The target is the HTH araC/xylS-type domain of a putative AraC-like transcription regulator from Streptomyces antibioticus.

Target sequence: ASALTFLHRDPAHSWTVAELASAAAVSRSTLAARFKATVGQGPLEYLTRWRIELTARQLREGSAPLAAIAHSVGYGSESALSVAFKRVLGMNPGDYRKH

Starting nanobody, numbered sequentially along its chain: QLQLVESGGGLVQAGGSLRLSCTASGFKFYMGWFRQGPGKEREFVASIRTLGLSINYADSVKGRFTISRDNAKNTLYLQMNSLKSEDTAVYYCAATVMLFRDGYLRESDADYWGKGTRVTVSS

All interfaces here are computer models, and the effects on binding are predictions drawn from them, not measurements.

What happens when binder phenylalanine 29, in CDR1, is changed to asparagine? The variant is a poorer predicted binder, so the starting design remains the incumbent, the best so far. Phe29 rests against the target's Glu53, Ala56 and Leu89, whereas the Asn29 variant cannot be placed on the target with confidence. A small polar amide is probably a poor substitute for a ring on this largely nonpolar patch.

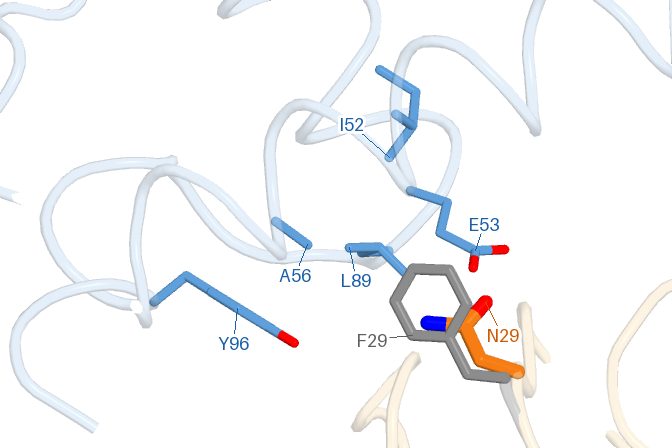
Phenylalanine 29 (old side chain, gray) to asparagine (new, orange), overlaid on the earlier pose, with target Ile52, Glu53, Ala56 and Leu89 in blue. Each close-up shows one of several predicted models, with close polar atoms joined by dashes; the text counts only contacts that most of the models share.

How does changing binder glycine 52 to isoleucine, in CDR2, turn out? It is predicted to boost binding, and this variant becomes the incumbent. Gly52 has no consistent partner, while Ile52 reaches the target's His8, Trp50 and Glu53. The added hydrocarbon plausibly covers surface that glycine leaves open.

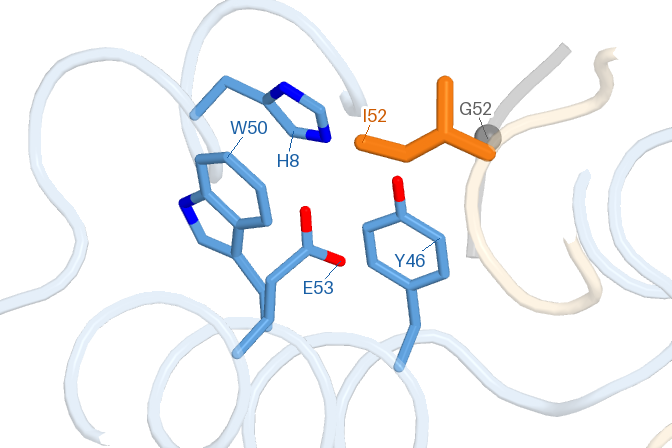
Glycine 52 to isoleucine, with target His8, Tyr46, Trp50 and Glu53.

Next door in the binder, what does leucine 51 to isoleucine do? This substitution is expected to hurt badly and is dropped. Leu51 lies against target Tyr46, Arg49, Trp50 and Glu53, but with Ile51 no reliable arrangement of the complex emerges. The two side chains are equal in size and similarly hydrophobic, which suggests that shape matters here: isoleucine branches closer to the backbone.

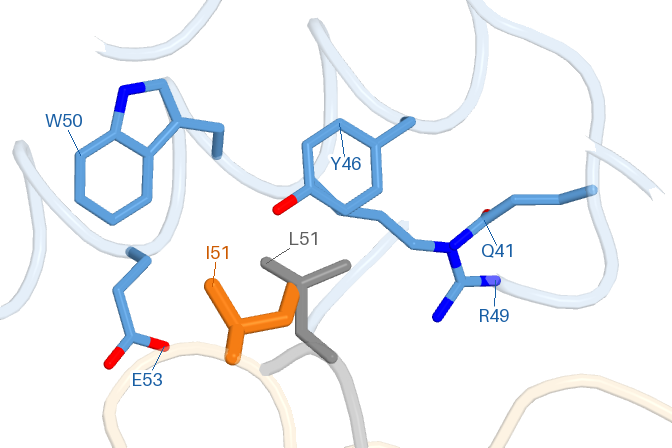
Leucine 51 to isoleucine, beside target Tyr46, Arg49, Trp50 and Glu53.

What follows from changing binder phenylalanine 29 to lysine? The result is a far poorer predicted binder than the incumbent. Lysine might in principle pair with target Glu53, but the modelling settles on no dependable pose. Losing the ring's contact with target Ala56 and Leu89, and bringing a charge near them, probably outweighs any such attraction.

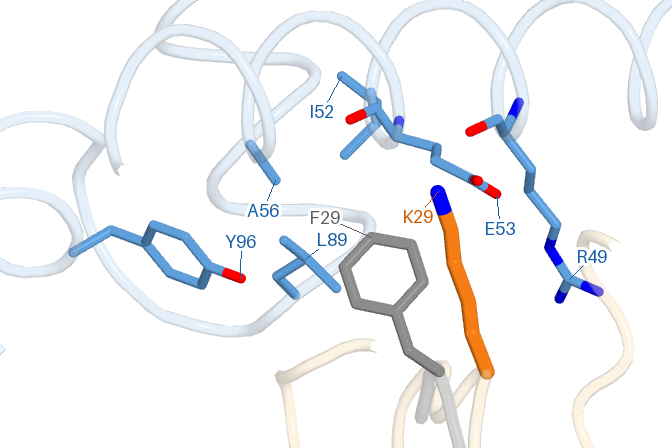
Phenylalanine 29 to lysine, overlaid on the earlier pose, near target Glu53, Ala56 and Leu89.

At the end of the binder's CDR2, how does isoleucine 55 to threonine fare? It is expected to help, and Thr55 joins Ile52 in the incumbent. Neither residue at position 55 touches the target consistently, so direct contacts do not explain the gain. Elsewhere, binder Phe27 gains a backbone hydrogen bond with target Val88, and binder Leu53 and Val97 settle against target Val39 and Tyr96, respectively. Binder Leu51 loses touch with target Glu53, as does binder Ile52 with target Trp50, and binder Ala72 loses its backbone hydrogen bond with target Gly40. The nanobody may be sitting a little differently.

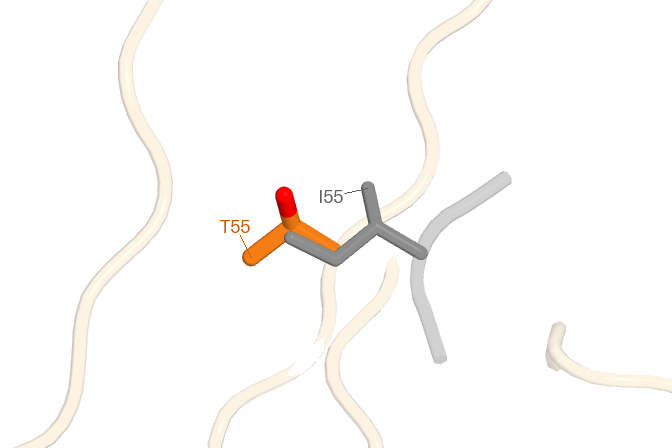
Isoleucine 55 to threonine, with no target residue near enough to draw.

In the binder's CDR3, what is the effect of methionine 98 to aspartate? Predicted binding is about the same, and the incumbent keeps Met98. Methionine leans on target Arg60, while aspartate forms a salt bridge with it, and binder Leu99 picks up target Ala56. The charge pair may only just repay the lost packing and the cost of drawing a carboxylate out of water.

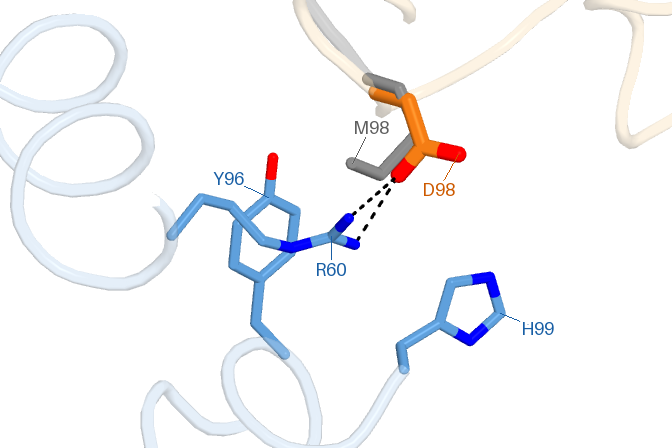
Methionine 98 to aspartate, with target Arg60, Tyr96 and His99.

How does the binder respond to changing leucine 51 to phenylalanine? The substitution is predicted to diminish binding sharply, so Leu51 stays. The ring retains target Tyr46 and Arg49 but exchanges Trp50 for Glu53. Binder Val97 shifts its packing from target Tyr96 to Leu89, and binder Leu99 gains a backbone hydrogen bond to that tyrosine. Binder Phe27 loses its hydrogen bond with target Val88, and binder Leu53 leaves target Val39. The bulkier side chain seems to disturb the wider fit.

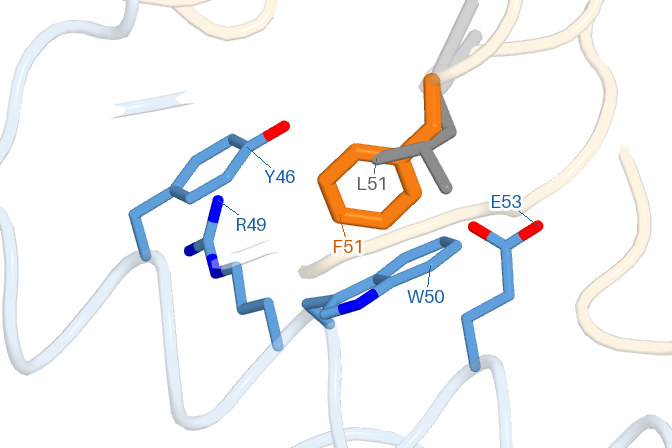
Leucine 51 to phenylalanine, with the old binder overlaid on the new pose, near target Tyr46, Arg49, Trp50 and Glu53.

What about binder phenylalanine 29 to arginine? This variant is a much poorer predicted binder and is set aside. Phe29 covers target Glu53, Ala56 and Leu89, while the placement of the arginine variant is too uncertain to assign contacts. Arginine has a flat end, but like asparagine and lysine it is probably too polar for this spot.

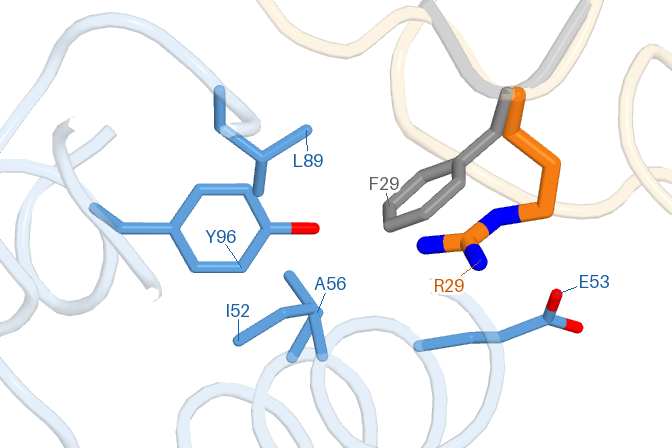
Phenylalanine 29 to arginine, overlaid on the earlier pose, near target Glu53, Ala56 and Leu89.

Where does binder valine 97 to phenylalanine, in CDR3, lead? It is expected to hurt, and the incumbent stands. Both residues touch target Tyr96 and hydrogen-bond to it through their backbone, and the ring also reaches target Met91. The contacts alone do not account for the decline, though the extra bulk may strain the loop.

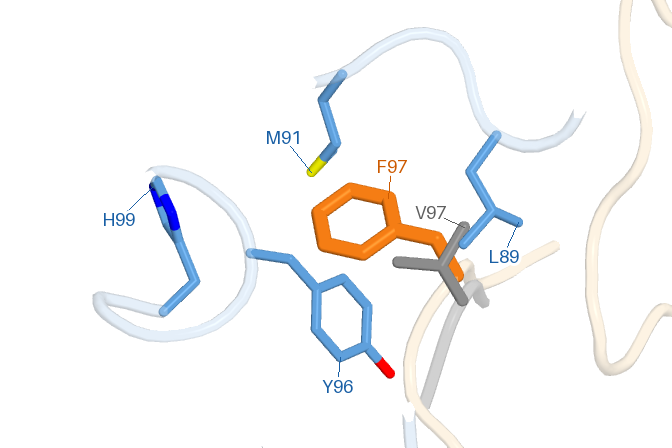
Valine 97 to phenylalanine, with target Leu89, Met91, Tyr96 and His99.

What comes of changing binder leucine 51 to lysine? It is predicted to diminish binding greatly and is not kept. Leucine nestles against target Tyr46, Arg49 and Trp50, whereas the lysine variant has no trustworthy pose. A flexible, positively charged chain is presumably ill suited to a site lined by two aromatic rings and an arginine.

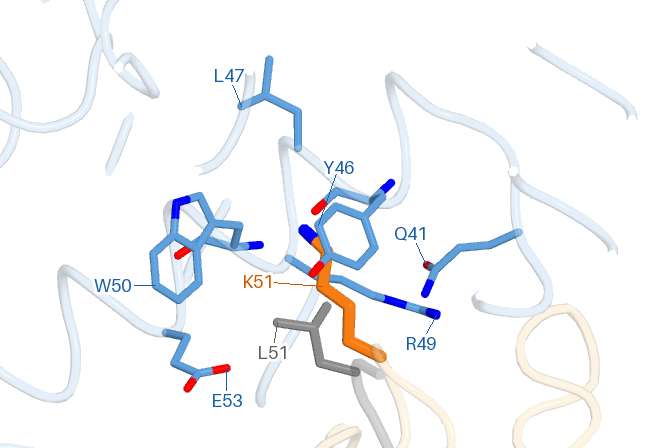
Leucine 51 to lysine, overlaid on the earlier pose, near target Tyr46, Arg49, Trp50 and Glu53.

What if the binder's own arginine 49, in CDR2, is changed to asparagine? A far poorer predicted binder results, and arginine is retained. Binder Arg49 forms a salt bridge with target Glu53, despite lying near the like charge of target Arg57. With asparagine, the binding geometry is unresolved. Losing the bridge likely costs more than easing the repulsion saves.

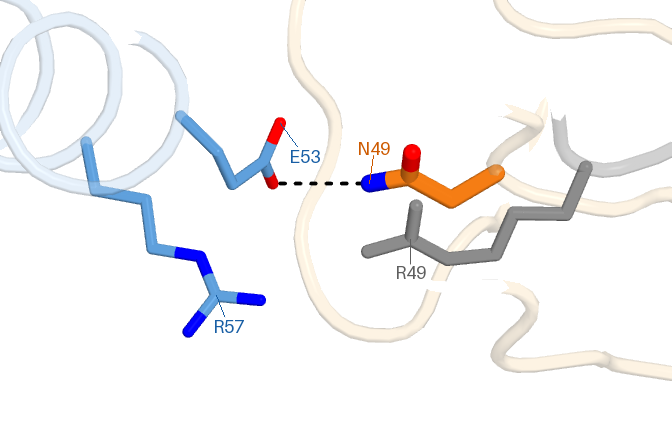
Binder arginine 49 to asparagine, with target Glu53 and Arg57.

How does binder valine 97 to tryptophan compare with the incumbent? It is a poorer predicted binder, so Val97 remains. Tryptophan preserves the packing and backbone hydrogen bond with target Tyr96 and adds target Met91 and His99. As with phenylalanine, touching more of the target brings no predicted benefit, perhaps because a large ring is awkward to accommodate here.

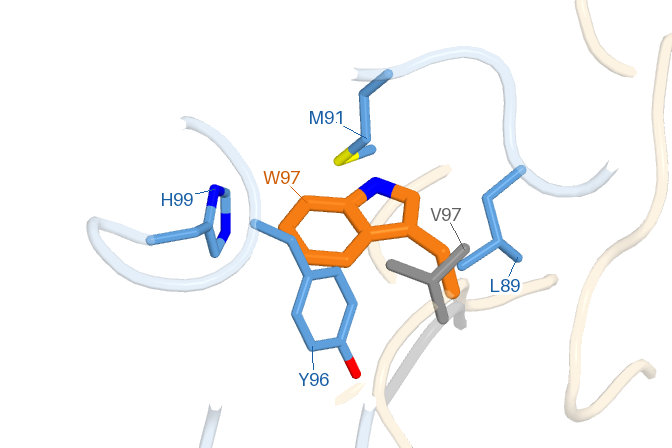
Valine 97 to tryptophan, with target Leu89, Met91, Tyr96 and His99.

Back in the binder's CDR1, what does phenylalanine 27 to leucine do? It is expected to make little difference, and the incumbent keeps Phe27. Leucine gives up target Leu89 but still meets target Arg49 and Val88, with the backbone hydrogen bond to Val88 intact. Binder Leu51 also regains target Glu53, and binder Asn71 hydrogen-bonds to the backbone of target Gly40. A smaller hydrophobic side chain appears sufficient.

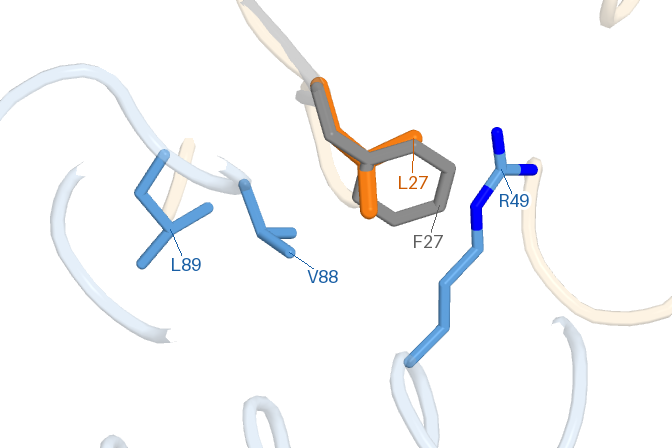
Phenylalanine 27 to leucine, beside target Arg49, Val88 and Leu89.

At the end of the binder's CDR3, how does tyrosine 112 to tryptophan fare? The substitution is expected to hurt severely and is discarded. Tyr112 only grazes target Met91 and His99, while Trp112 rests against His99. Meanwhile, binder Phe29 trades target Ala56 for target Ile52. These modest shifts do not clearly explain so large an effect.

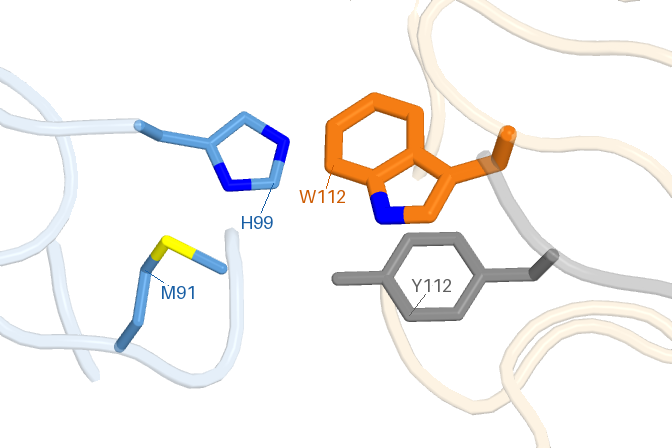
Tyrosine 112 to tryptophan, with target Met91 and His99.

What is the outcome of binder arginine 49 to leucine? Leucine is predicted to diminish binding steeply, leaving the incumbent in place. The variant yields no convincing pose, and a hydrocarbon cannot reproduce arginine's salt bridge with target Glu53. Nonpolar bulk is apparently no replacement for that charge.

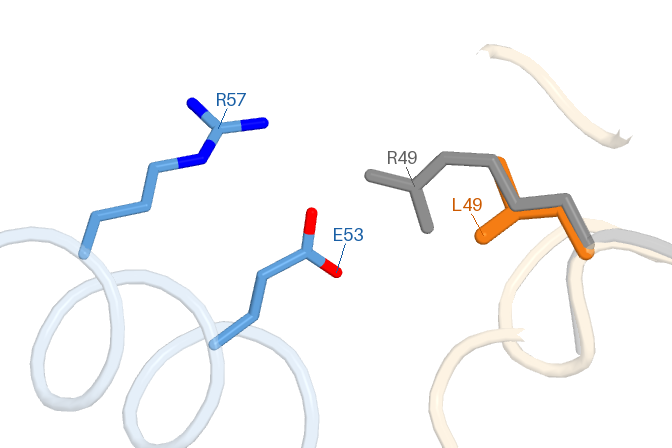
Binder arginine 49 to leucine, overlaid on the earlier pose, near target Glu53 and Arg57.

And binder arginine 49 to glycine? This too is a much poorer predicted binder and is not carried forward. Glycine offers target Glu53 no side chain, and the variant's position on the target is uncertain. Since asparagine, leucine and glycine all fare so poorly, the missing salt bridge is the simplest shared explanation.

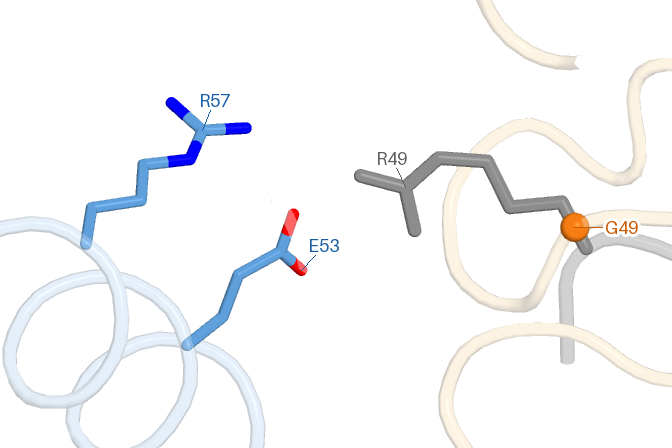
Binder arginine 49 to glycine, with target Glu53 and Arg57.

What happens on changing binder phenylalanine 100, in CDR3, to proline? It is predicted to boost binding greatly, and the variant becomes the incumbent. Neither residue keeps up contact with the target. The neighbouring binder Leu99, however, gains packing against target Ala56 and backbone hydrogen bonds to target Arg60 and Tyr96. Binder Phe27 loses its hydrogen bond with target Val88, and binder Val97 its packing against target Tyr96. Proline restricts the backbone and may hold the loop in a shape that presents Leu99 well.

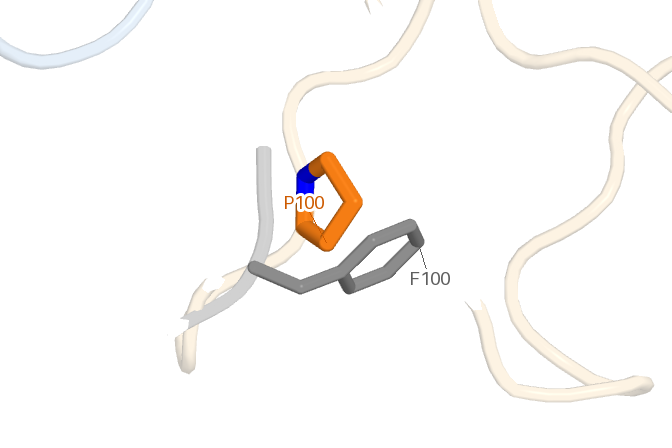
Phenylalanine 100 to proline, with no target residue near enough to draw.

This variant is the best overall, a far better predicted binder than the starting nanobody, with a confidently modelled interface. It carries glycine 52 to isoleucine, isoleucine 55 to threonine and phenylalanine 100 to proline.

Final sequence: QLQLVESGGGLVQAGGSLRLSCTASGFKFYMGWFRQGPGKEREFVASIRTLILSTNYADSVKGRFTISRDNAKNTLYLQMNSLKSEDTAVYYCAATVMLPRDGYLRESDADYWGKGTRVTVSS

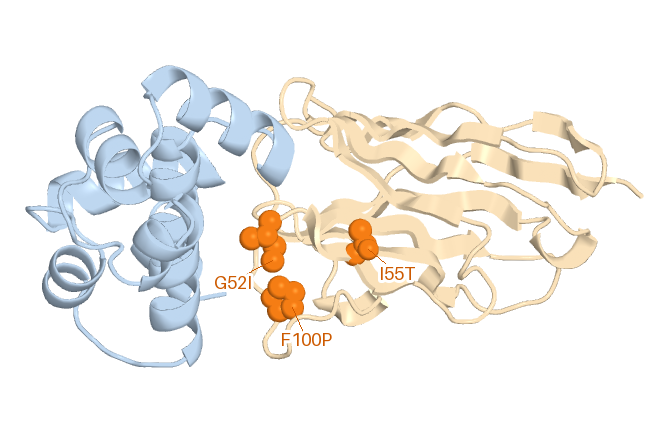
The whole final complex, with the target pale blue, the binder pale orange and the side chains that differ from the start as orange spheres.

Against this target, the predictions favor well-fitted hydrophobic side chains and a salt bridge along the helical stretch from Tyr46 to Arg60. Among the residues tried, the binder does best with phenylalanine at 29 against target Ile52, Glu53, Ala56 and Leu89, leucine at 51 against target Tyr46, Arg49 and Trp50, and arginine at 49 opposite target Glu53. Isoleucine is preferred to glycine at binder position 52, where it finally rests on target Tyr46.

In CDR3, the predictions favor a compact valine at 97 and a loop that lets Leu99 lie on target Glu53, Ala56 and Arg57 while its backbone bonds to target Arg60 and Tyr96. Binder Pro100 and, in CDR2, Thr55 seem to contribute indirectly. There is some latitude at binder positions 27 and 98, which tolerate leucine and aspartate, respectively. The binder changes the predictions argue against are polar or charged residues at 29, altered shape or added charge at 51, loss of arginine at 49, large rings at 97 and tryptophan at 112.